# Mutating a minibinder against a BTB domain-containing protein

The target is a BTB domain-containing protein from Pyroglyphidae.

Target sequence: MQANNDQQQQQQLQKNRMMISNSNNNKRKKIDFCQMEIFKKFQNPYYCVISNDEYDFICHRIFIMAMSDYFRSLFDQTEDYYDYCRKKIPRIYLKQFDNHTLESFIKFAYTLRLEHDDDDSLETLEIMKKLLEFSNYINCVEMMEYLQMKMMNFHLKNEK

Starting minibinder: MSEEEKEEKLEDLEIEVLREARKKILKLMYSSSISPEDIYSKLWEVVLELLKEKSEKYSDDLVDELYEEYLEEFEEEE

Modelled complex:
């Protein structure tokens, strides 16, 4: 009755909390770009993982390497491998960059677009500044030029 | 040529054409000559066009292999 339902619900909550705790202790959060609807049509079987302290971002390697020679060198040199689809794929850690910066970079690598491209908010400008710092760190000329153009347009709109 | 050399040259070719295609698409974006929803499909269309130009630098065999792979991936989806 009420006590039995509470006990069963408490056991289920305990199981859920134990599963969540084990996930937090044993597994990092994951975003798999290779499984996203528009990108999974690309059948190139060469993958990589870009990680910070919180997330593993799984990507097609060629999109990342084509952004910067920095990544090609890192993937060739890394001894850190990730198990994906029964293969060992290279992983690199970029711990100094937050989730949004890395995710936005990867989206740009796939699409040549940034999320909220038409948003003129100060929050969007702050995101672009962090991405510009990242683009400079990896020496990605294409992304630096894109961000500089977007930031210039932002200033032109706000000068009126 | 060794399998390792072939793999490296295929990777070089893929990186080169993707970079060149991105530069072309970015120029279209700067001039407002492309709708945002068309960027991804146009990118691969340009990659296929650029691949046809790479036979002298890389070889017909490498270009044909990559061209066939990409064509299968992007051919149908109307």
């Amino acid at each position: 009755m009420q006590a039995n339902n509470d006990q069963q619900q408490q056991q289920q909550l305990q199981k859920n909390r134990m599963m969540i705790s084990n996930s937090n202790n044993n597994k990092r959060k994951k975003i798999d770009f290779c499984q996203m609807e528009i990108f999974k049509k690309f059948q190139n079987p060469y993958y990589c993982v870009i990680s910070n302290d919180e997330y593993d971002f799984i990507c097609h390697r060629i999109f990342i390497m084509a952004m910067s020679d920095y990544f090609r060198s890192l993937f060739d040199q890394t001894e850190d491998y990730y198990d994906y689809c029964r293969k060992k794929i290279p992983r690199i850690y970029l711990k100094q960059f937050d989730n949004h910066t890395l995710e936005s970079f990867i989206k740009f690598a796939y699409t040549l677009r940034l999320e909220h491209d038409d948003d003129d908010s100060l929050e969007t400008l702050e995101i672009m500044k962090k991405l510009l710092e990242f683009s400079n760190y990896i020496n990605c000329v294409e992304m630096m030029e894109y961000l500089q153009m977007k930031m210039m347009n932002f200033h032109l709109k706000n000068e009126k | 040529m060794s399998e390792e050399e072939k793999e490296e040259k295929l990777e070089d070719l893929e990186i080169e054409v993707l970079r060149e295609a991105r530069k072309k698409i970015l120029k279209l974006m700067y001039s407002s000559s492309i709708s945002p929803e068309d960027i991804y499909s146009k990118l691969w269309e340009v990659v296929l066009e650029l691949l046809k130009e790479k036979s002298e630098k890389y070889s017909d065999d490498l270009v044909d292999e990559l061209y066939e792979e990409y064509l299968e991936e992007f051919e149908e989806e109307e």

All structures and binding effects here are computed rather than measured, and confirming them would take experiments.

## Round 1: Y30M/E73V

Trying Y30M/E73V; binding to the target rises, per model. Binder Tyr30 touches only target Met149, whereas the flexible Met30 also reaches Glu145 and Tyr146 on the same target helix. In binder helix 3, Val73 gives up the glutamate's hydrogen bond to the target Gln43 backbone, keeps target Phe42 and adds Lys41. Broader nonpolar packing may explain the gain, though neither mutation is tested alone. This variant becomes the parent.

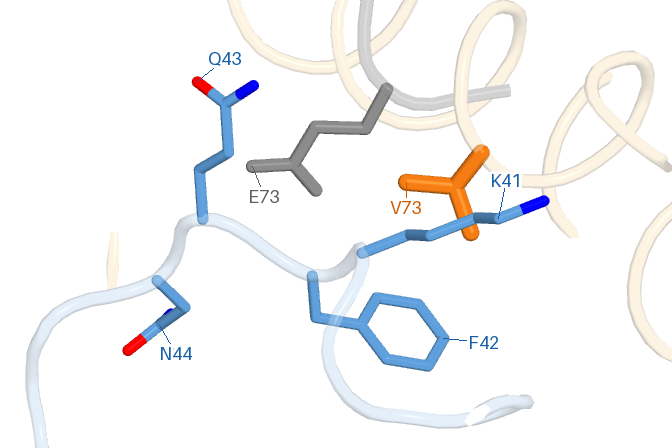
E73V, with the old side chain in gray, the new one in orange, and target Lys41, Phe42, Gln43 and Asn44 in blue. These views use one predicted model apiece and draw its polar contacts as dashes; only those that persist from model to model count as bonds in the text.

## Round 2: R19Y/L26K

The R19Y/L26K variant is expected to bind far more weakly than the parent. In binder helix 1, Arg19 pairs with target Asp69 and hydrogen bonds to the backbone of target Met65 and Ala66. Tyrosine loses these bonds, although it makes one to target Arg72. Binder Lys26 forms a salt bridge with target Glu142 but leaves Tyr146, and the pose shifts. The new polar contacts apparently cannot replace what is lost. The parent stays.

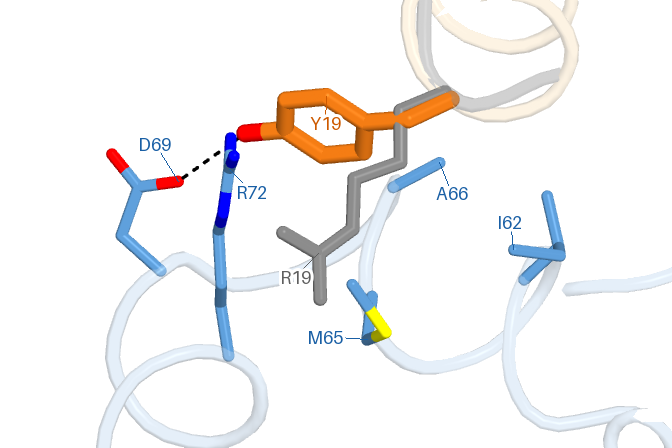
R19Y near target Met65, Ala66, Asp69 and Arg72, with the old binder laid onto the new pose.

## Round 3: M29R

Looking at M29R. Predicted call: reduces binding. Binder Met29, late in helix 1, rests against target Leu112 and Tyr146. Arginine exchanges that packing for hydrogen bonds to target Tyr146 and the Leu112 backbone, plus a salt bridge to target Asp117. These bonds may not repay the cost of stripping water from a charged group at a nonpolar patch. The mutation is dropped.

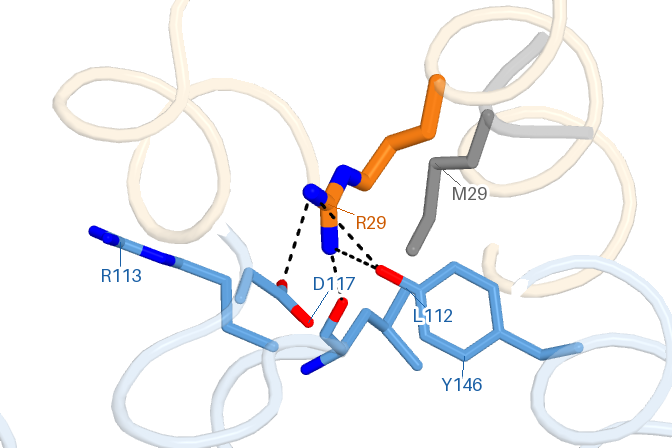
M29R beside target Leu112, Arg113, Asp117 and Tyr146.

## Round 4: R19P/V73W

When R19P/V73W is introduced, the modelled complex is much weaker. Binder Pro19 still touches target Ala66 but loses the arginine's salt bridge and hydrogen bonds. Proline also lacks the backbone NH that a helix relies on. Binder Trp73 keeps target Lys41 and Phe42 and extends to Phe39. The proline is the likelier culprit, but the pair leaves tryptophan's own effect unknown. Neither is kept.

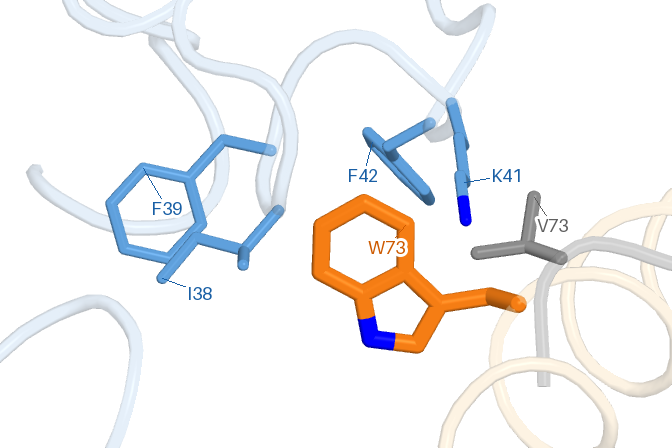
V73W beside target Ile38, Phe39, Lys41 and Phe42.

## Round 5: L18T/R19L

In silico, L18T/R19L should sharply lower affinity for the target. In the parent, binder Leu18 lies against target Phe63 and Ala66, next to the polar anchor made by binder Arg19. The variant cannot be placed reliably on the target, so there are no new contacts to read. Shrinking a hydrophobic side chain while removing its neighbor's charge plausibly undermines the middle of helix 1's binding face. The parent stands.

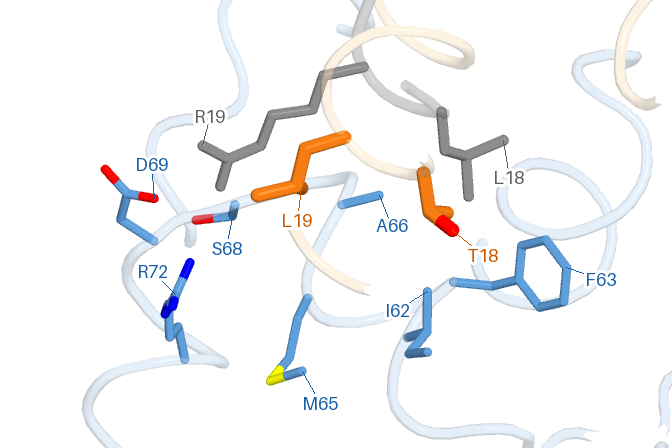
L18T/R19L with target residues including Phe63, Met65, Ala66 and Asp69.

## Round 6: P36D/V46E

Variant P36D/V46E behaves, in the prediction, as a binder roughly equivalent to the parent. Both positions lie in binder helix 2. The backbone hydrogen bond from Pro36 to target Arg113 disappears, and the new aspartate sits near the like-charged target Asp117. Binder position 46 makes no lasting target contact as either residue. The repulsion seems tolerable, perhaps because water screens it, but neither mutation is carried forward.

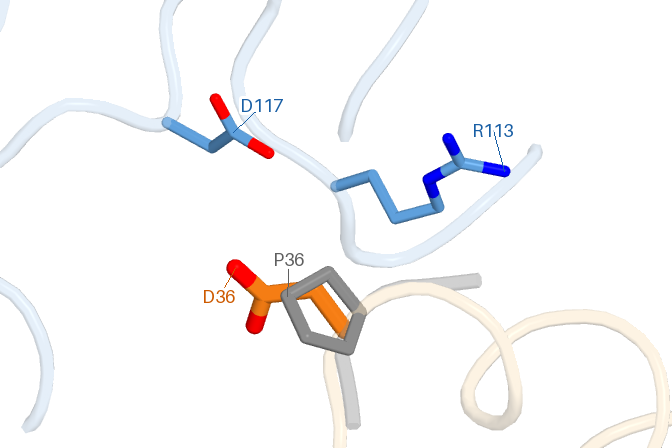
P36D near target Arg113 and Asp117.

## Round 7: E65Q

Trying E65Q; binding holds about steady, per model. Binder position 65, in helix 3, has no stable contact with the target as glutamate or glutamine. Elsewhere, binder Glu7 leaves target Tyr46 and binder Arg22 loses its hydrogen bond to the target Ala66 backbone, at no evident cost. The parent is unchanged.

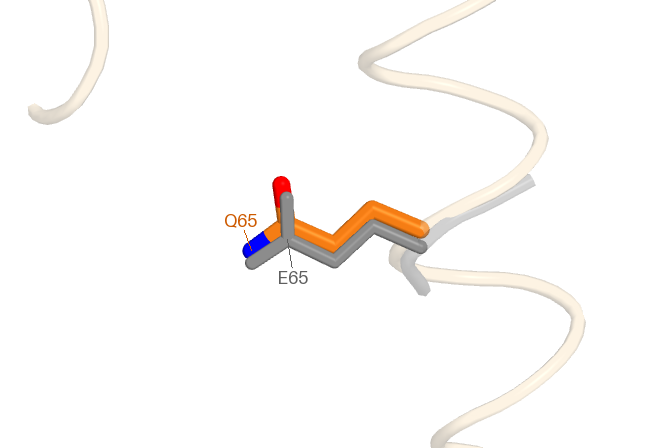
E65Q, with no target residue close enough to be drawn.

## Round 8: D12K/E77M

The D12K/E77M variant is predicted to show stronger binding than the parent. Binder Asp12, in helix 1, forms a salt bridge with target Arg72, while Lys12 has no steady partner. Binder position 77, at the end of helix 3, has none before or after. Elsewhere, binder Leu18 picks up target Ile62 and binder Glu72 hydrogen bonds to target Gln43, while other contacts lapse. The mutated sites' own contacts do not explain the gain. Both mutations enter the parent.

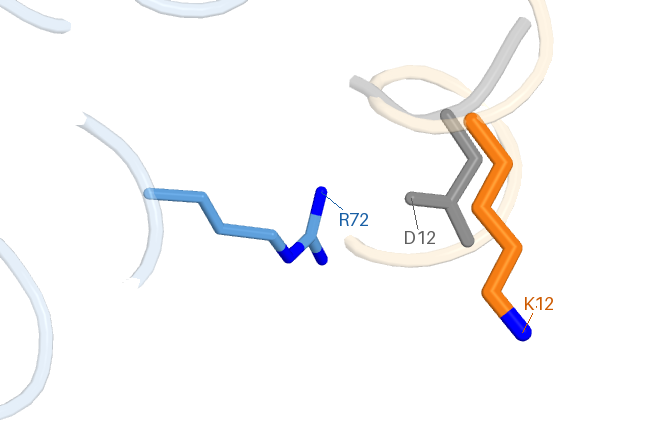
D12K near target Arg72.

## Round 9: E14L

Looking at E14L. Predicted call: weakens binding. Binder Glu14, in helix 1, both leans on target Ile62 and hydrogen bonds to target Asn44. Leucine preserves the packing but has no polar tip to make the bond. Several hydrogen bonds elsewhere also vanish, including that from binder Glu7 to target Tyr46. The site appears to want a polar group as well as a carbon chain, so Glu14 stays.

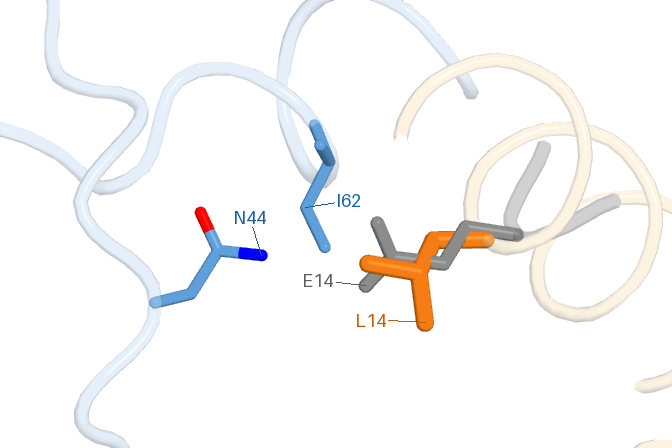
E14L beside target Asn44 and Ile62.

## Round 10: L26A

With L26A introduced, the computed complex is far weaker. Binder Leu26 projects from helix 1 to meet target Leu112, Glu142 and Tyr146, and alanine is too short to hold any of them. Little else changes, and alanine suits helices well, so lost packing is the likely cause. Leu26 is retained.

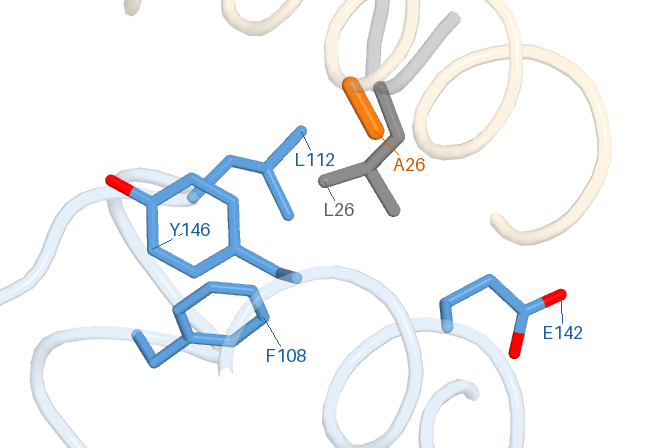
L26A among target Phe108, Leu112, Glu142 and Tyr146.

## Round 11: E14I/R22F

In silico, E14I/R22F should lower affinity. Binder Arg22, in helix 1, donates hydrogen bonds to the backbone of target Phe63, Ala66 and Ala109. Phenylalanine still lies against target Met67 and Leu112, but its ring cannot make those bonds. Binder Ile14 loses target Asn44, as leucine did. Since a similar change at position 14 is harmful alone, the share due to Phe22 is uncertain. Both are discarded.

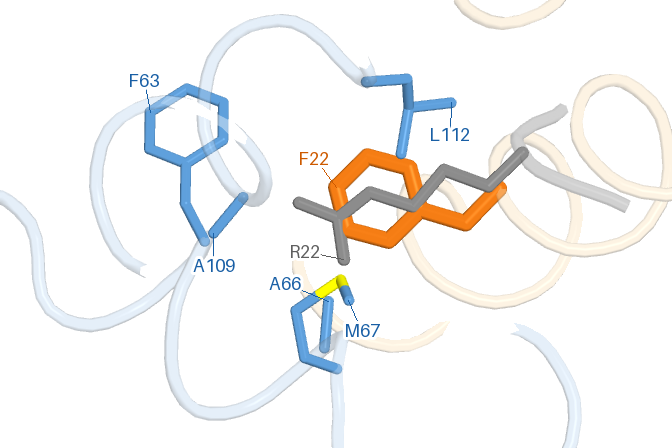
R22F among target Phe63, Ala66, Met67, Ala109 and Leu112.

## Round 12: K23R

Variant K23R is modelled as an improved binder. Binder Lys23, in helix 1, only rests against target Glu142, whereas Arg23 forms a salt bridge with it. The charge is the same, so the benefit probably comes from arginine's longer reach and its flat guanidinium group, which pairs well with a carboxylate. Binder Arg22 also regains packing against target Ala109. K23R joins the parent.

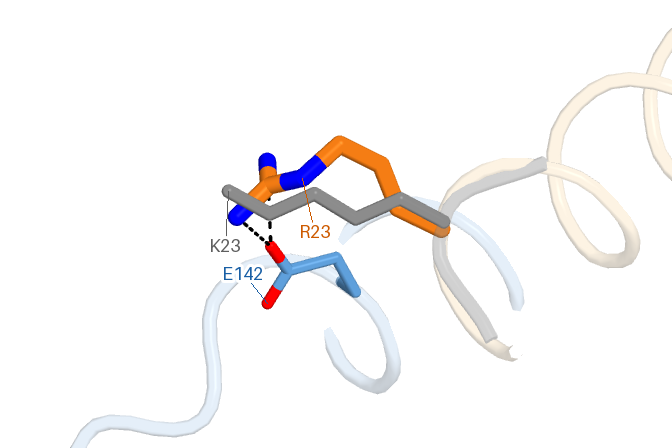
K23R beside target Glu142.

## Round 13: E65Q

Trying E65Q on the current parent; binding drops steeply, per model. Binder position 65 again has no lasting target contact. At a distance, binder Glu11 loses target Met65 and Arg72, and binder Glu72 loses its hydrogen bond to target Gln43. Nothing at the mutated site explains why a change that is about neutral in round 7 is so costly here. The parent keeps Glu65.

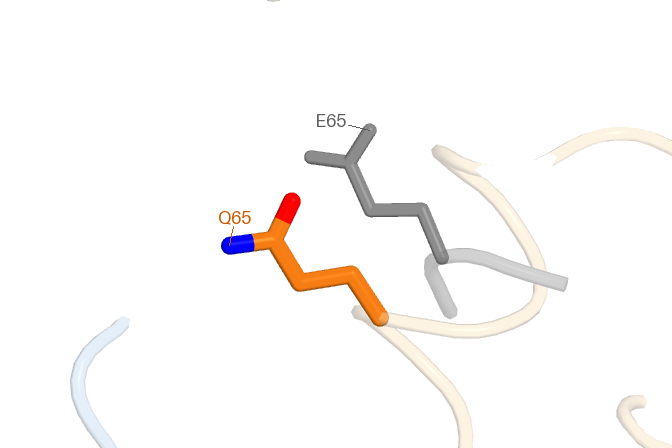
E65Q on the binder, with no target residue within drawing range.

## Round 14: R22N/M29R

The R22N/M29R variant is expected to show weaker binding than the parent. Binder Asn22 touches only target Leu112, apparently too short for the arginine's hydrogen bonds to the target Phe63 and Ala109 backbone. Binder Arg29 again pairs with target Asp117, but also comes near the positive target Lys150. M29R is unfavorable alone in round 3, so the loss cannot be assigned to Asn22. Neither is adopted.

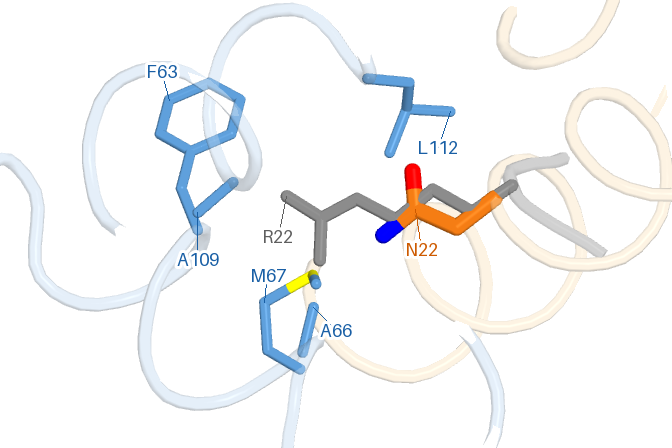
R22N among target Phe63, Ala66, Met67, Ala109 and Leu112.

## Round 15: I15V

Looking at I15V. Predicted call: reduces binding. In binder helix 1, Val15 touches the same target residues as Ile15, namely Ile62, Met65 and Ala66, with one carbon fewer. Nearby, binder Leu18 and Arg19 both stop packing against target Ala66. The smaller side chain may fill the patch less snugly and alter how the helix sits. Ile15 remains.

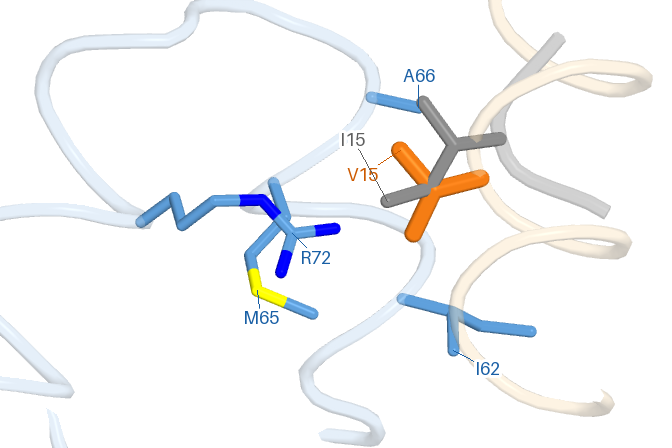
I15V beside target Ile62, Met65, Ala66 and Arg72.

## Round 16: E69I

When E69I is introduced, the predicted complex is much weaker. Binder Glu69, in helix 3, lies against target Gln43, which isoleucine only grazes. Binder Val73 also loses target Lys41, and binder Glu11 loses its salt bridge to target Arg72. A branched nonpolar side chain may fit poorly beside this polar part of the target loop, though the contacts only partly account for so large a drop. The mutation is not kept.

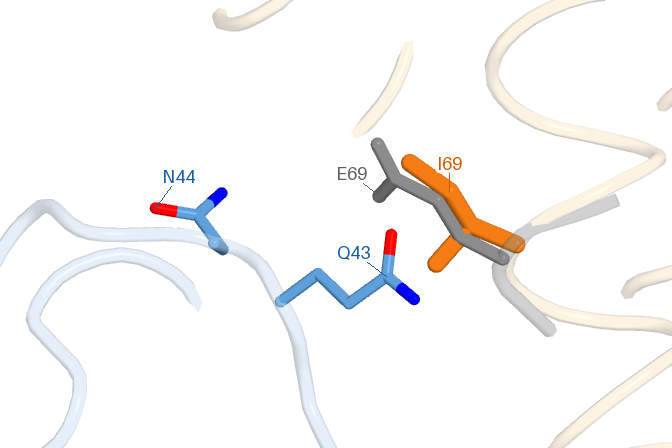
E69I near target Gln43 and Asn44.

## Round 17: M29R/E69I

In silico, M29R/E69I should greatly lower affinity. Binder Arg29 once more trades target Leu112 for a salt bridge with target Asp117, and binder Ile69 has no stable partner. Each mutation is unfavorable alone, and combining them brings no rescue. The parent is retained.

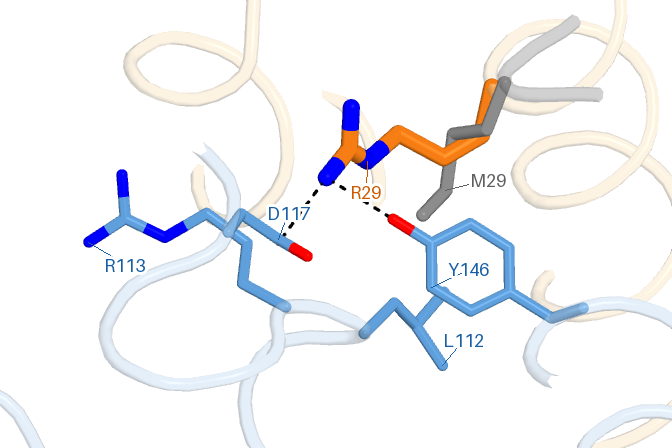
M29R with target Leu112, Arg113, Asp117 and Tyr146.

## Final design

The best design is the parent from round 12, carrying D12K/K23R/Y30M/E73V/E77M. It is predicted to bind far better than the starting minibinder, and its interface is modelled with confidence.

Final sequence: MSEEEKEEKLEKLEIEVLREARRKILKLMMSSSISPEDIYSKLWEVVLELLKEKSEKYSDDLVDELYEEYLEVFEEME

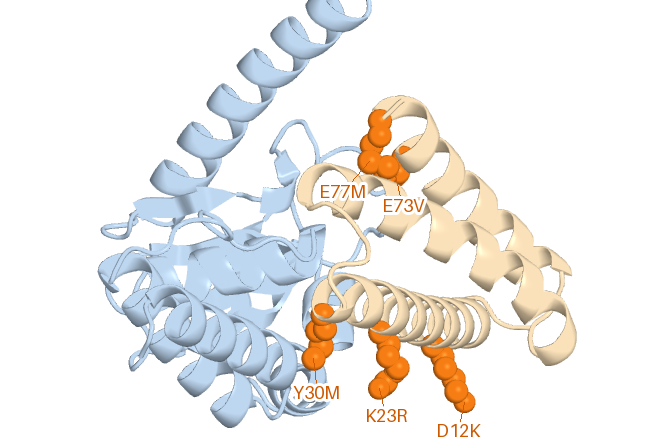
The whole final complex, with the target in pale blue, the binder in pale orange and side chains that differ from the start as orange spheres.

## What this target wants from a binder

The predictions favor a binder whose helix 1 covers two largely nonpolar patches with full-sized hydrophobic side chains. Binder Ile15 and Leu18 sit on the target helix bearing Ile62, Phe63, Met65 and Ala66. Binder Leu26 and Met29 cover target Leu112 and Tyr146, and binder Met30 extends the contact to target Met149.

Around this packing, they favor long polar side chains: binder Glu14 for target Asn44, binder Arg19 for target Asp69 and the nearby backbone, binder Arg22 for the target Phe63 and Ala109 backbone, and binder Arg23 for target Glu142. Single mutations support positions 14 and 23, while the case for 19 and 22 rests on paired ones.

At the target's Lys41 to Gln43 loop, the favored design places Glu69 against the glutamine and Val73 against the lysine and Phe42. Binder Trp44 and Tyr70 also meet that phenylalanine but are untested. Binder Val73 and Met30 are supported only as a pair, as are Lys12 and Met77.

The predictions disfavor shrinking binder positions 15 or 26, making 14 or 69 hydrophobic, and putting arginine at 29 despite its added salt bridge. Every variant that replaces Arg19 or Arg22 also fares worse. Even a binder residue without a steady target contact, such as Glu65, can matter, so a mutation that looks neutral needs checking again whenever the parent changes.